Target, a MobA-like NTP transferase domain-containing protein from Bacillaceae: MNDIGAIILAAGMSKRMGQPKQFLNLHGKPLFRHAVETAVHSGLRPVVVVGGEQTELLKEHTRDLPAIVIHNPNFAEGLSSSLKAGVKAIQDKVSATFIFLADQPFIPVMVVKRLRETYDMAKSKNIKIIRPRYASVPGHPVLFDAEIFPELLCIEGNQGAQQVIQQHLAELKYVDFDNPLWGADIDTPEEWQRYK

Starting nanobody (VHH), numbered sequentially rather than by an antibody scheme: QVKLQQSGGGLVQPGGSLRLSCAASESISLSSLLGWYRQAPGNQRELVATILLKTLTDYADSVKGRFTISRDNAKNTVYLQMNNLEPGDTAVYYCNLYSRGSFEEEDDYWGQGTQVTVSS

A model of the two together, with the target as the first chain:
């Protein structure tokens, strides 16, 4: 059985409300932990959390979960460097991986299950990327087949995987969900207050 | 090496209930993910329910409100209580124990499978 993994990008340096964003408390947990729990509960294996400056704190907040925290020493170079670090760590362990963002805590396990089922049915039709849309807005987590990993390892800048996705539109399948909250990120004090 | 021994299951009428059990040969760490999966003929194995620690649970939407996962640490056993069963719940059910704290350490153990059949 080939496993499908997860990479949670949690190396951001942005502060919100006087704290590093990924550690803001939401419903009794650090923000990033919601995405990690979803990945773990979805049966994804291994689950890799990519940290930057605060990697030891990430480890502290995940020691009771079957997840691995790694440090990206190049975290200051942007989102693409952290995605590359995650892909390097997981590439020989999985046949595909999901990419989660630490600031999107509302993704339910049902979404991940549906995306995985869609991938399993569509890979014989040369589909290599599965992406959710929440009320028609493309979001996370995005699944990449291992065939795409070499291209992910070559990305640069702050766009993450978007350049690779654009080069594989014929191999991309969207899955629609009608709840816009599930893809919401938390970026402002107003957003955090709405959901806390 | 951990062995997972399953029991329970069988034939049941729609609307009925069953309880599946999965006993581990060793103590189960609270940091392990315990889960129940099911596989109908011709389909891939699908996730049904998971439990972390004593109380952090999640369920597939198709079973939410009808199924309950629980664990008894003194007996090293995980349970799946299945209520209001439907013909679509017919499958072989597998328990799974998974943990991984590093790339060098992985525990991924599966039970032998238990048939559940819900007559139509």
């Amino acid at each position: 059985m080939n496993d499908i993994g997860a990479i949670i990008l949690a190396a951001g340096m942005s502060k919100r409300m006087g704290q590093p964003k990924q550690f803001l408390n939401l419903h009794g947990k650090p923000l990033f932990r919601h995405a990690v729990e979803t990945a773990v509960h979805s049966g994804l294996r291994p689950v890799v959390v990519v940290g930057g400056e605060q990697t030891e704190l990430l480890k502290e907040h995940t020691r009771d979960l079957p997840a691995i925290v790694i440090h990206n020493p190049n975290f200051a170079e942007g989102l693409s460097s952290s995605l590359k670090a995650g892909v390097k760590a997981i590439q020989d362990k999985v046949s595909a991986t999901f990419i989660f963002l630490a600031d999107q805590p509302f993704i339910p396990v049902m979404v991940v299950k549906r995306l995985r089922e869609t991938y399993d049915m569509a890979k014989s039709k040369n589909i290599k990327i599965i992406r959710p849309r929440y009320a028609s807005v493309p979001g996370h987590p995005v699944l990449f087949d291992a065939e795409i990993f070499p291209e992910l390892l070559c990305i640069e800048g702050n766009q993450g995987a978007q350049q690779v996705i654009q080069q594989h539109l014929a191999e991309l399948k969207y899955v629609d969900f009608d709840n816009p909250l599930w893809g919401a990120d938390i970026d402002t004090p107003e957003e955090w207050q709405r959901y806390k | 090496q951990v062995k997972l021994q399953q029991s329970g299951g069988g034939l049941v009428q729609p609307g009925g209930s069953l309880r599946l059990s999965c006993a581990a040969s060793e103590s189960i760490s609270l940091s392990s993910l315990l889960g129940w999966y099911r596989q109908a003929p011709g389909n891939q194995r699908e996730l049904v329910a998971t439990i972390l620690l004593k109380t952090l649970t999640d369920y597939a939407d198709s079973v939410k409100g009808r199924f309950t996962i629980s664990r008894d640490n003194a007996k090293n056993t995980v349970y799946l209580q299945m209520n209001n069963l439907e013909p679509g719940d017919t499958a072989v059910y597998y328990c799974n124990l998974y943990s991984r704290g590093s790339f060098e350490e992985e525990d991924d153990y599966w039970g032998q499978g238990t048939q559940v059949t819900v007559s139509s």

The site spanned the target's helical residues E37 to S42, the loops G43 to P46 and R63 to A67, strand residues V48 and I68, and helical A89, K93, V109 and K113. CDR1 initially met target V40 and D64, CDR2 covered H41, and CDR3 ran from R45 to K93. All structures and outcomes here were computed, and none was tested experimentally.

Round 1 tried S31R+Y98S+R100G. In CDR1, S31 had touched target D64. In CDR3, Y98 had lain against target R45 and P66, and R100 against P46 and I68, with a backbone hydrogen bond to A67. Predicted affinity was far lower, and the variant could not be placed reliably. Stripping two large side chains from CDR3 may have left it unsupported, though the substitutions could not be judged separately.

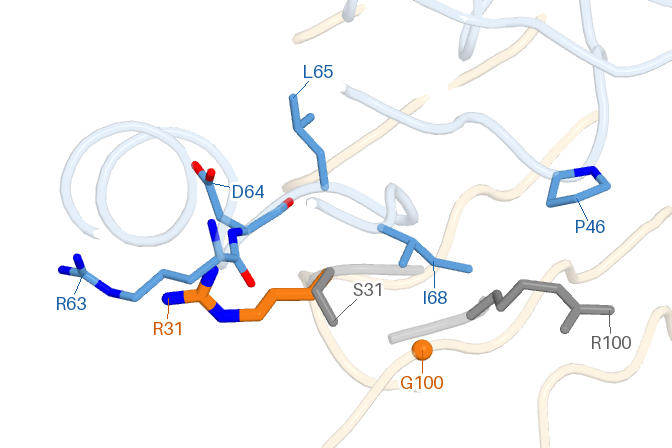
S31R and R100G overlaid on the earlier pose near target P46, D64 and I68, with old side chains gray, new ones orange and target residues blue. Only one of the repeated predictions is pictured each time, with dashes for its possible hydrogen bonds; a bond that most other predictions lack is treated as absent in the text.

Round 2 paired L56I+Y98R. L56 in CDR2 had only grazed target H41, while Y98 rested on R45 and P66. The pair underperformed badly in silico, with no dependable binding geometry. An arginine beside target R45 would plausibly be repelled, although L56I could also have contributed.

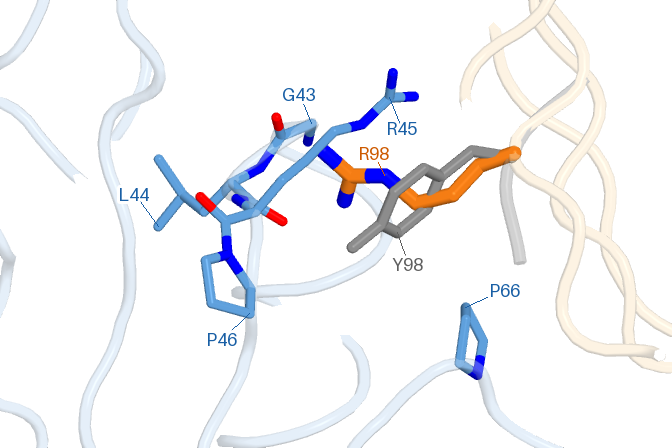
Y98R overlaid on the earlier pose near target R45, P46 and P66.

Round 3 tested R100A alone, shortening the side chain over target P46 and I68. This was predicted to boost binding and became the running best. A100 touched target P66 and I68, and binder F103 gained P46, although the bond to A67 was no longer seen. This nonpolar patch probably suited a methyl group better than a long, charged chain. Binder E106 also lost its proximity to the like-charged target D3.

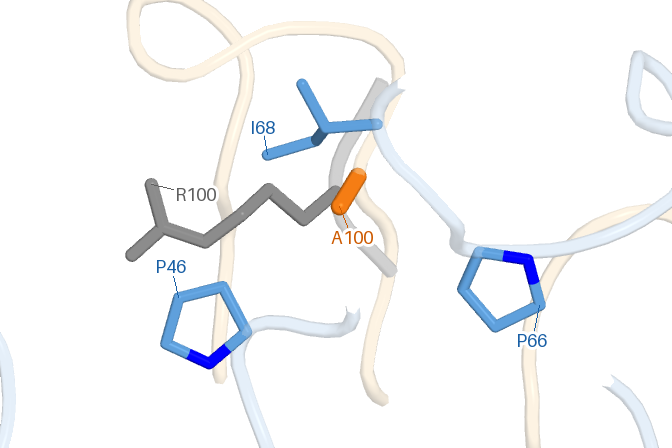
R100A with target P46, P66 and I68.

Round 4 made L30I, at a CDR1 residue that brushed target D64. Predicted affinity was higher, and the substitution was kept. I30 was just as peripheral, but binder L52 gained contacts with target V40 and H41. The branched side chain may have acted indirectly by settling the neighboring loops.

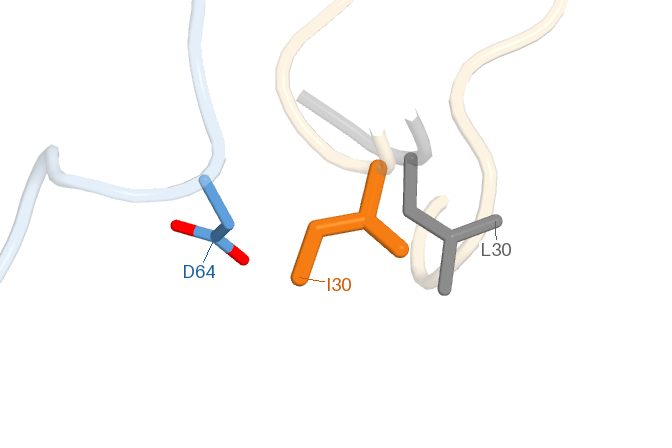
L30I beside target D64.

Round 5 combined S31N+L53S. S31 had met target D64, and L53 in CDR2 had no consistent partner. The combination outperformed the running best in silico and replaced it. N31 reached target L65 as well as D64, binder I30 moved onto D64, and S53 stayed free. Either a snugger CDR1 or the removal of an unused hydrophobic side chain could have been responsible.

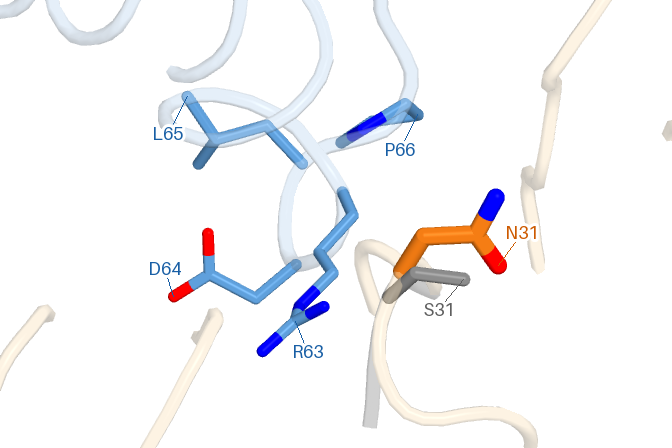
S31N with target R63, D64, L65 and P66.

Round 6 introduced L56F+S102P. L56 had skimmed target K29, R33, E37 and H41, and S102 in CDR3 had skimmed I68. Together they were expected to hurt greatly. F56 leaned on H41, while P102 met target K59, T62, R63 and V69 in a shifted pose. Binder L33 and L52 lost target V40, and binder T50 lost its hydrogen bond to H41. A stiffer CDR3 or a bulkier CDR2 may have pulled the nanobody off those anchors.

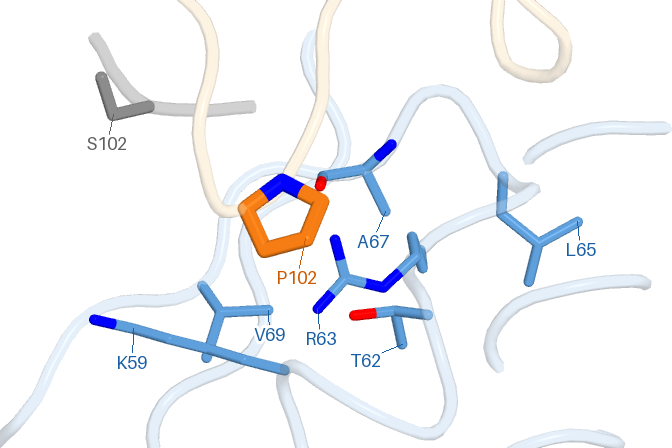
S102P near target K59, T62, R63 and V69, with the old binder overlaid on the new pose.

Round 7 brought I30H+Y98W, where I30 had contacted target D64 and Y98 still covered R45 and P66. The pair was predicted to diminish binding sharply. Yet H30 retained D64 and hydrogen-bonded to the target R63 backbone, and W98 added P46, so the contacts did not explain the drop. Every replacement of Y98 had accompanied a large predicted loss, suggesting a specific fit for tyrosine, though none was made alone.

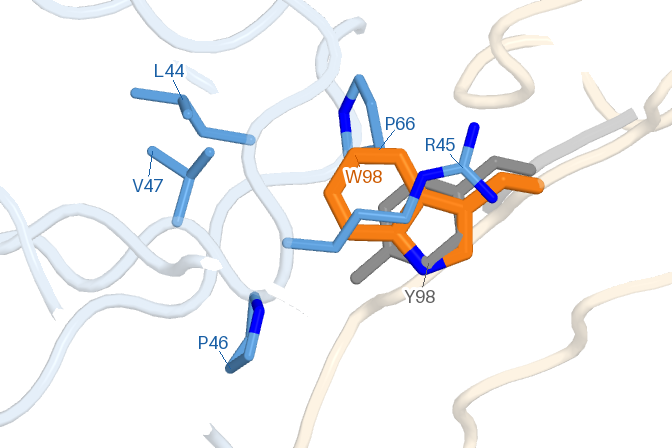
Y98W with target R45, P46 and P66.

Round 8 tried L56S+F103I+E106Q. L56 had sat loosely by target E37 and H41. In CDR3, F103 had lain among target P46, V48, I68, A89 and K93, and E106 at the fringe of P46 and K93. The set was expected to help, and all three were carried forward. S56 hydrogen-bonded to E37 and H41, I103 kept all of the phenylalanine's partners except V48, and Q106 settled against P46. Binder L52 also reached target E37. A small hydroxyl side chain seemed well matched to that polar helix face, but the credit could not be divided.

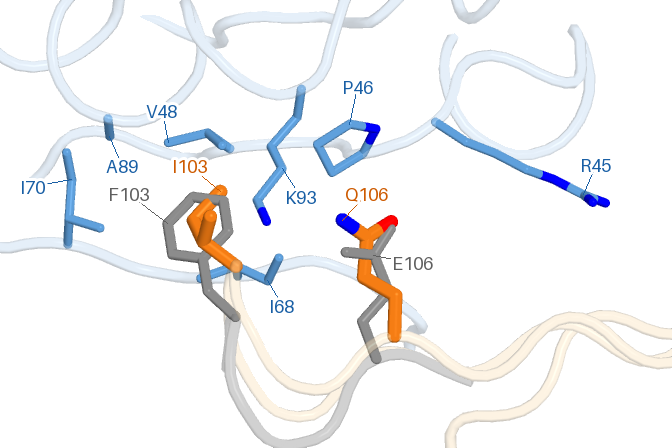
F103I and E106Q with target P46, V48, I68, A89 and K93.

Round 9 tested D58A in CDR2, where the aspartate had touched target H41 and V109 and formed a salt bridge with K113. Predicted affinity was essentially unchanged, and the running best stood. A58 retained only H41. The salt bridge probably added little, as is common when charges pair near solvent.

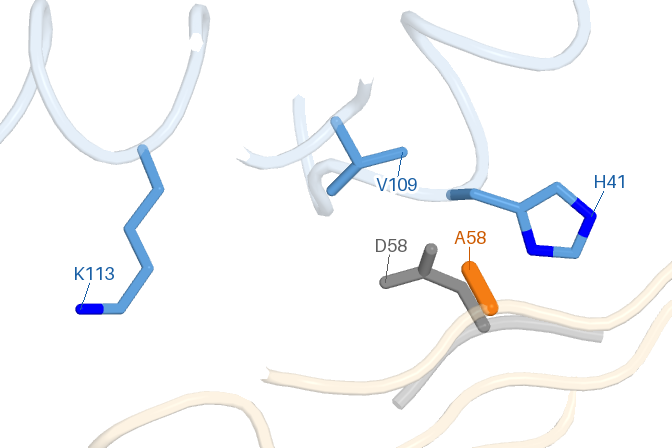
D58A with target H41, V109 and K113.

Round 10 made the reversion N31S at the contact with target D64 and L65. It performed about equally in silico and was not adopted. Serine reached both residues too, so asparagine appeared dispensable in this background, and L53S may have mattered in round 5.

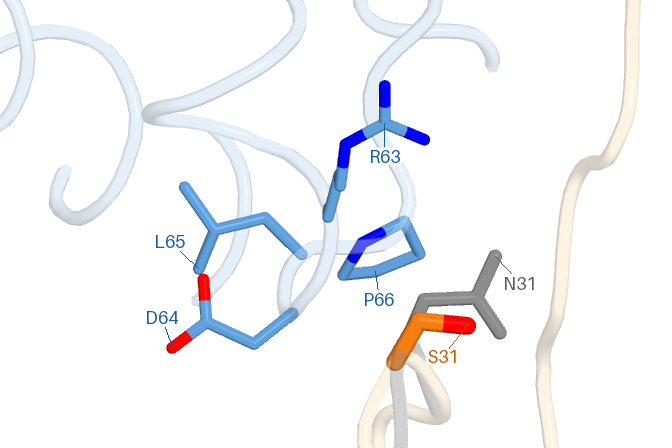
N31S with target D64, L65 and P66.

Round 11 joined N31L+D58Q. N31 had bordered target D64 and L65, and D58 had met H41, V109 and K113. Predicted affinity was lower, so both were dropped. L31 kept only D64, Q58 lacked the salt bridge, and binder L52 lost target E37. Since alanine had been tolerated at 58, a hydrophobic leucine against acidic D64 was the likelier cause, though glutamine's added length could not be excluded.

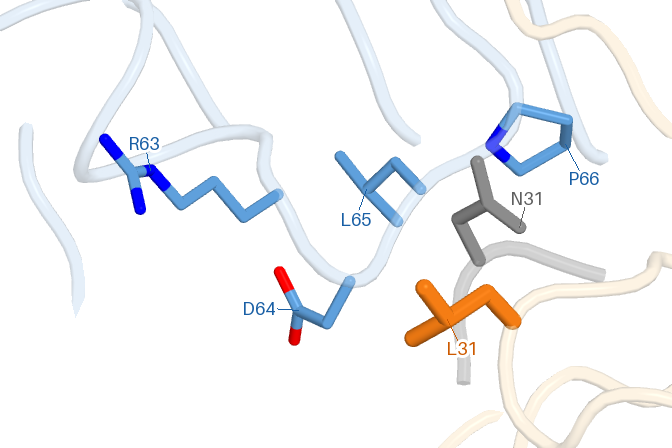
N31L with target D64, L65 and P66.

Round 12 tried L33A+L52F. Binder L33 had touched target V40, and L52 in CDR2 had spanned E37, V40, H41, L65 and P66. The pair was expected neither to help nor to hurt, and was set aside. F52 held all of those except P66, which A33 picked up, while binder N31 lost target D64. The larger ring may have compensated for the smaller neighbor.

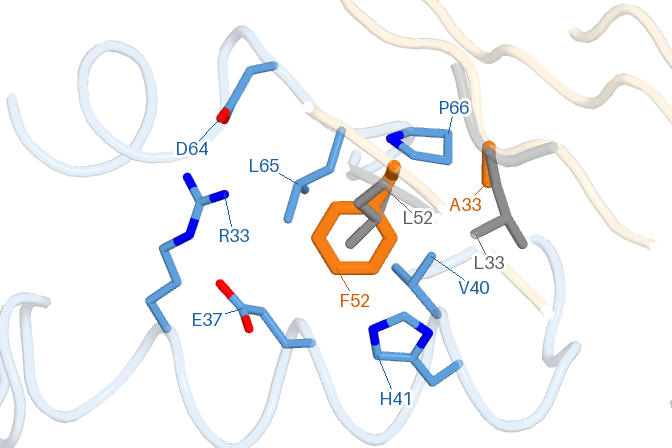
L52F and L33A with target E37, V40, H41, L65 and P66.

Round 13 combined L52S+N96K, changing that same broadly engaged leucine and a CDR3 asparagine hydrogen-bonded to target R45. The variant underperformed the running best in silico and was discarded. S52 made only glancing contact with target H41, D64 and L65, and K96 put a positive charge near R45. Binder S53 and K54 moved onto D64 as N31 came away. Lost hydrophobic burial and charge repulsion were both plausible causes.

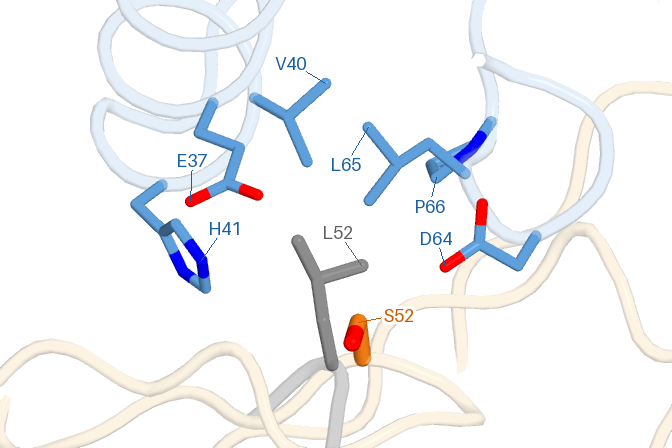
L52S with target V40, H41, L65 and P66.

Round 14 made L33F+I51V. Binder L33 had rested on target V40, and I51 in CDR2 had hardly reached H41. Predicted binding stayed about level, and neither was retained. F33 added target G43, V51 had no stable partner, and the salt bridge to target K113 passed from binder D58 to framework E46. Position 33 appeared to have room for a ring without gaining from it.

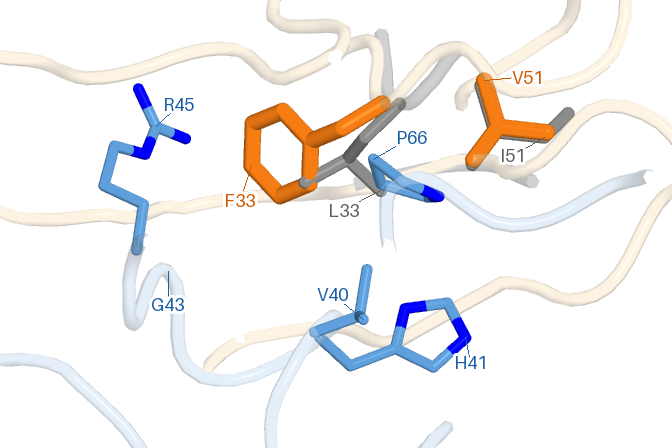
L33F and I51V with target V40, H41 and G43.

Round 15 tested N96D at the hydrogen bond to target R45. Predicted affinity was similar, and the asparagine stayed. D96 formed a salt bridge with R45, but that arginine was already served by binder Y37 and D108, so another charge may only have repaid the cost of shedding its water.

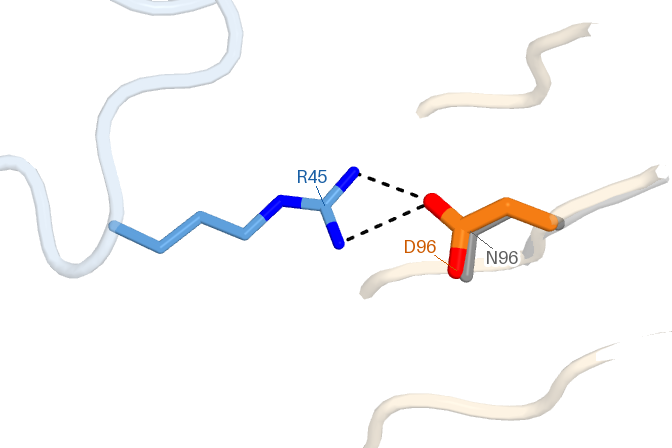
N96D with target R45.

Round 16 tried S102D, at the residue just brushing target I68. It made no clear difference in silico and was left out. D102 remained equally marginal, probably leaving its charge in solvent.

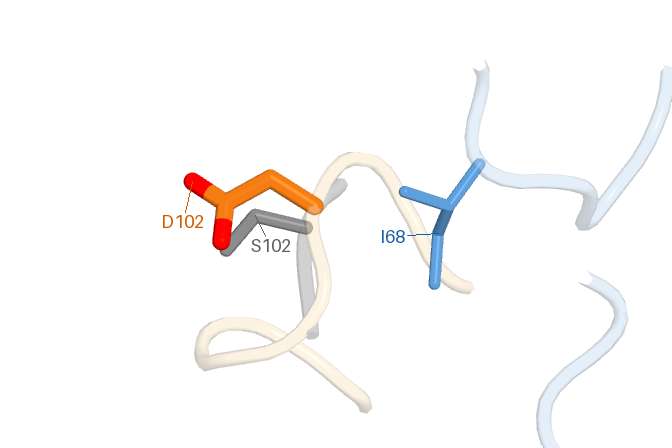
S102D beside target I68.

The overall best was the round 8 design, carrying L30I+S31N+L53S+L56S+R100A+F103I+E106Q. Its modelled interface was confident, and its predicted affinity was far higher than the starting nanobody's.

Final sequence: QVKLQQSGGGLVQPGGSLRLSCAASESISINSLLGWYRQAPGNQRELVATILSKTSTDYADSVKGRFTISRDNAKNTVYLQMNNLEPGDTAVYYCNLYSAGSIEEQDDYWGQGTQVTVSS

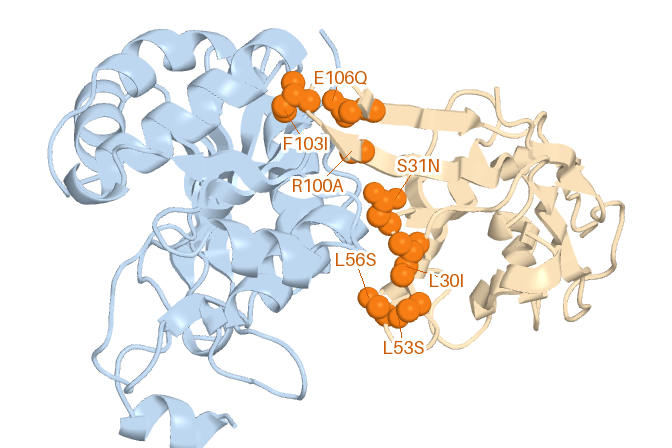
The final complex, with the target pale blue, the binder pale orange and side chains that differ from the start as orange spheres.

The predictions favored a binder with hydrophobic anchors and compact polar residues around them. At binder position 52, leucine, or phenylalanine alongside A33, covered target V40, H41 and L65, while T50 and S56 supplied hydrogen bonds to H41 and, from S56, to E37. Target R45 was best met by Y98, with polar or acidic partners at binder 37, 96 and 108. The target's P46, I68 and A89 surface suited alanine at 100 and a larger hydrophobic residue at 103, with binder E104 pairing with target K93. Near target D64, the predictions favored isoleucine at 30 and serine or asparagine at 31. Binder positions 33 and 58 allowed some latitude, and 102 accepted aspartate.

The clearest thing to avoid was arginine at 100. The other cautions came only from combined substitutions: replacing Y98, placing positive charge near target R45, shrinking L52, putting a large side chain at 31, and pairing a ring at 56 with proline at 102. Additional contacts or salt bridges did not by themselves raise predicted affinity.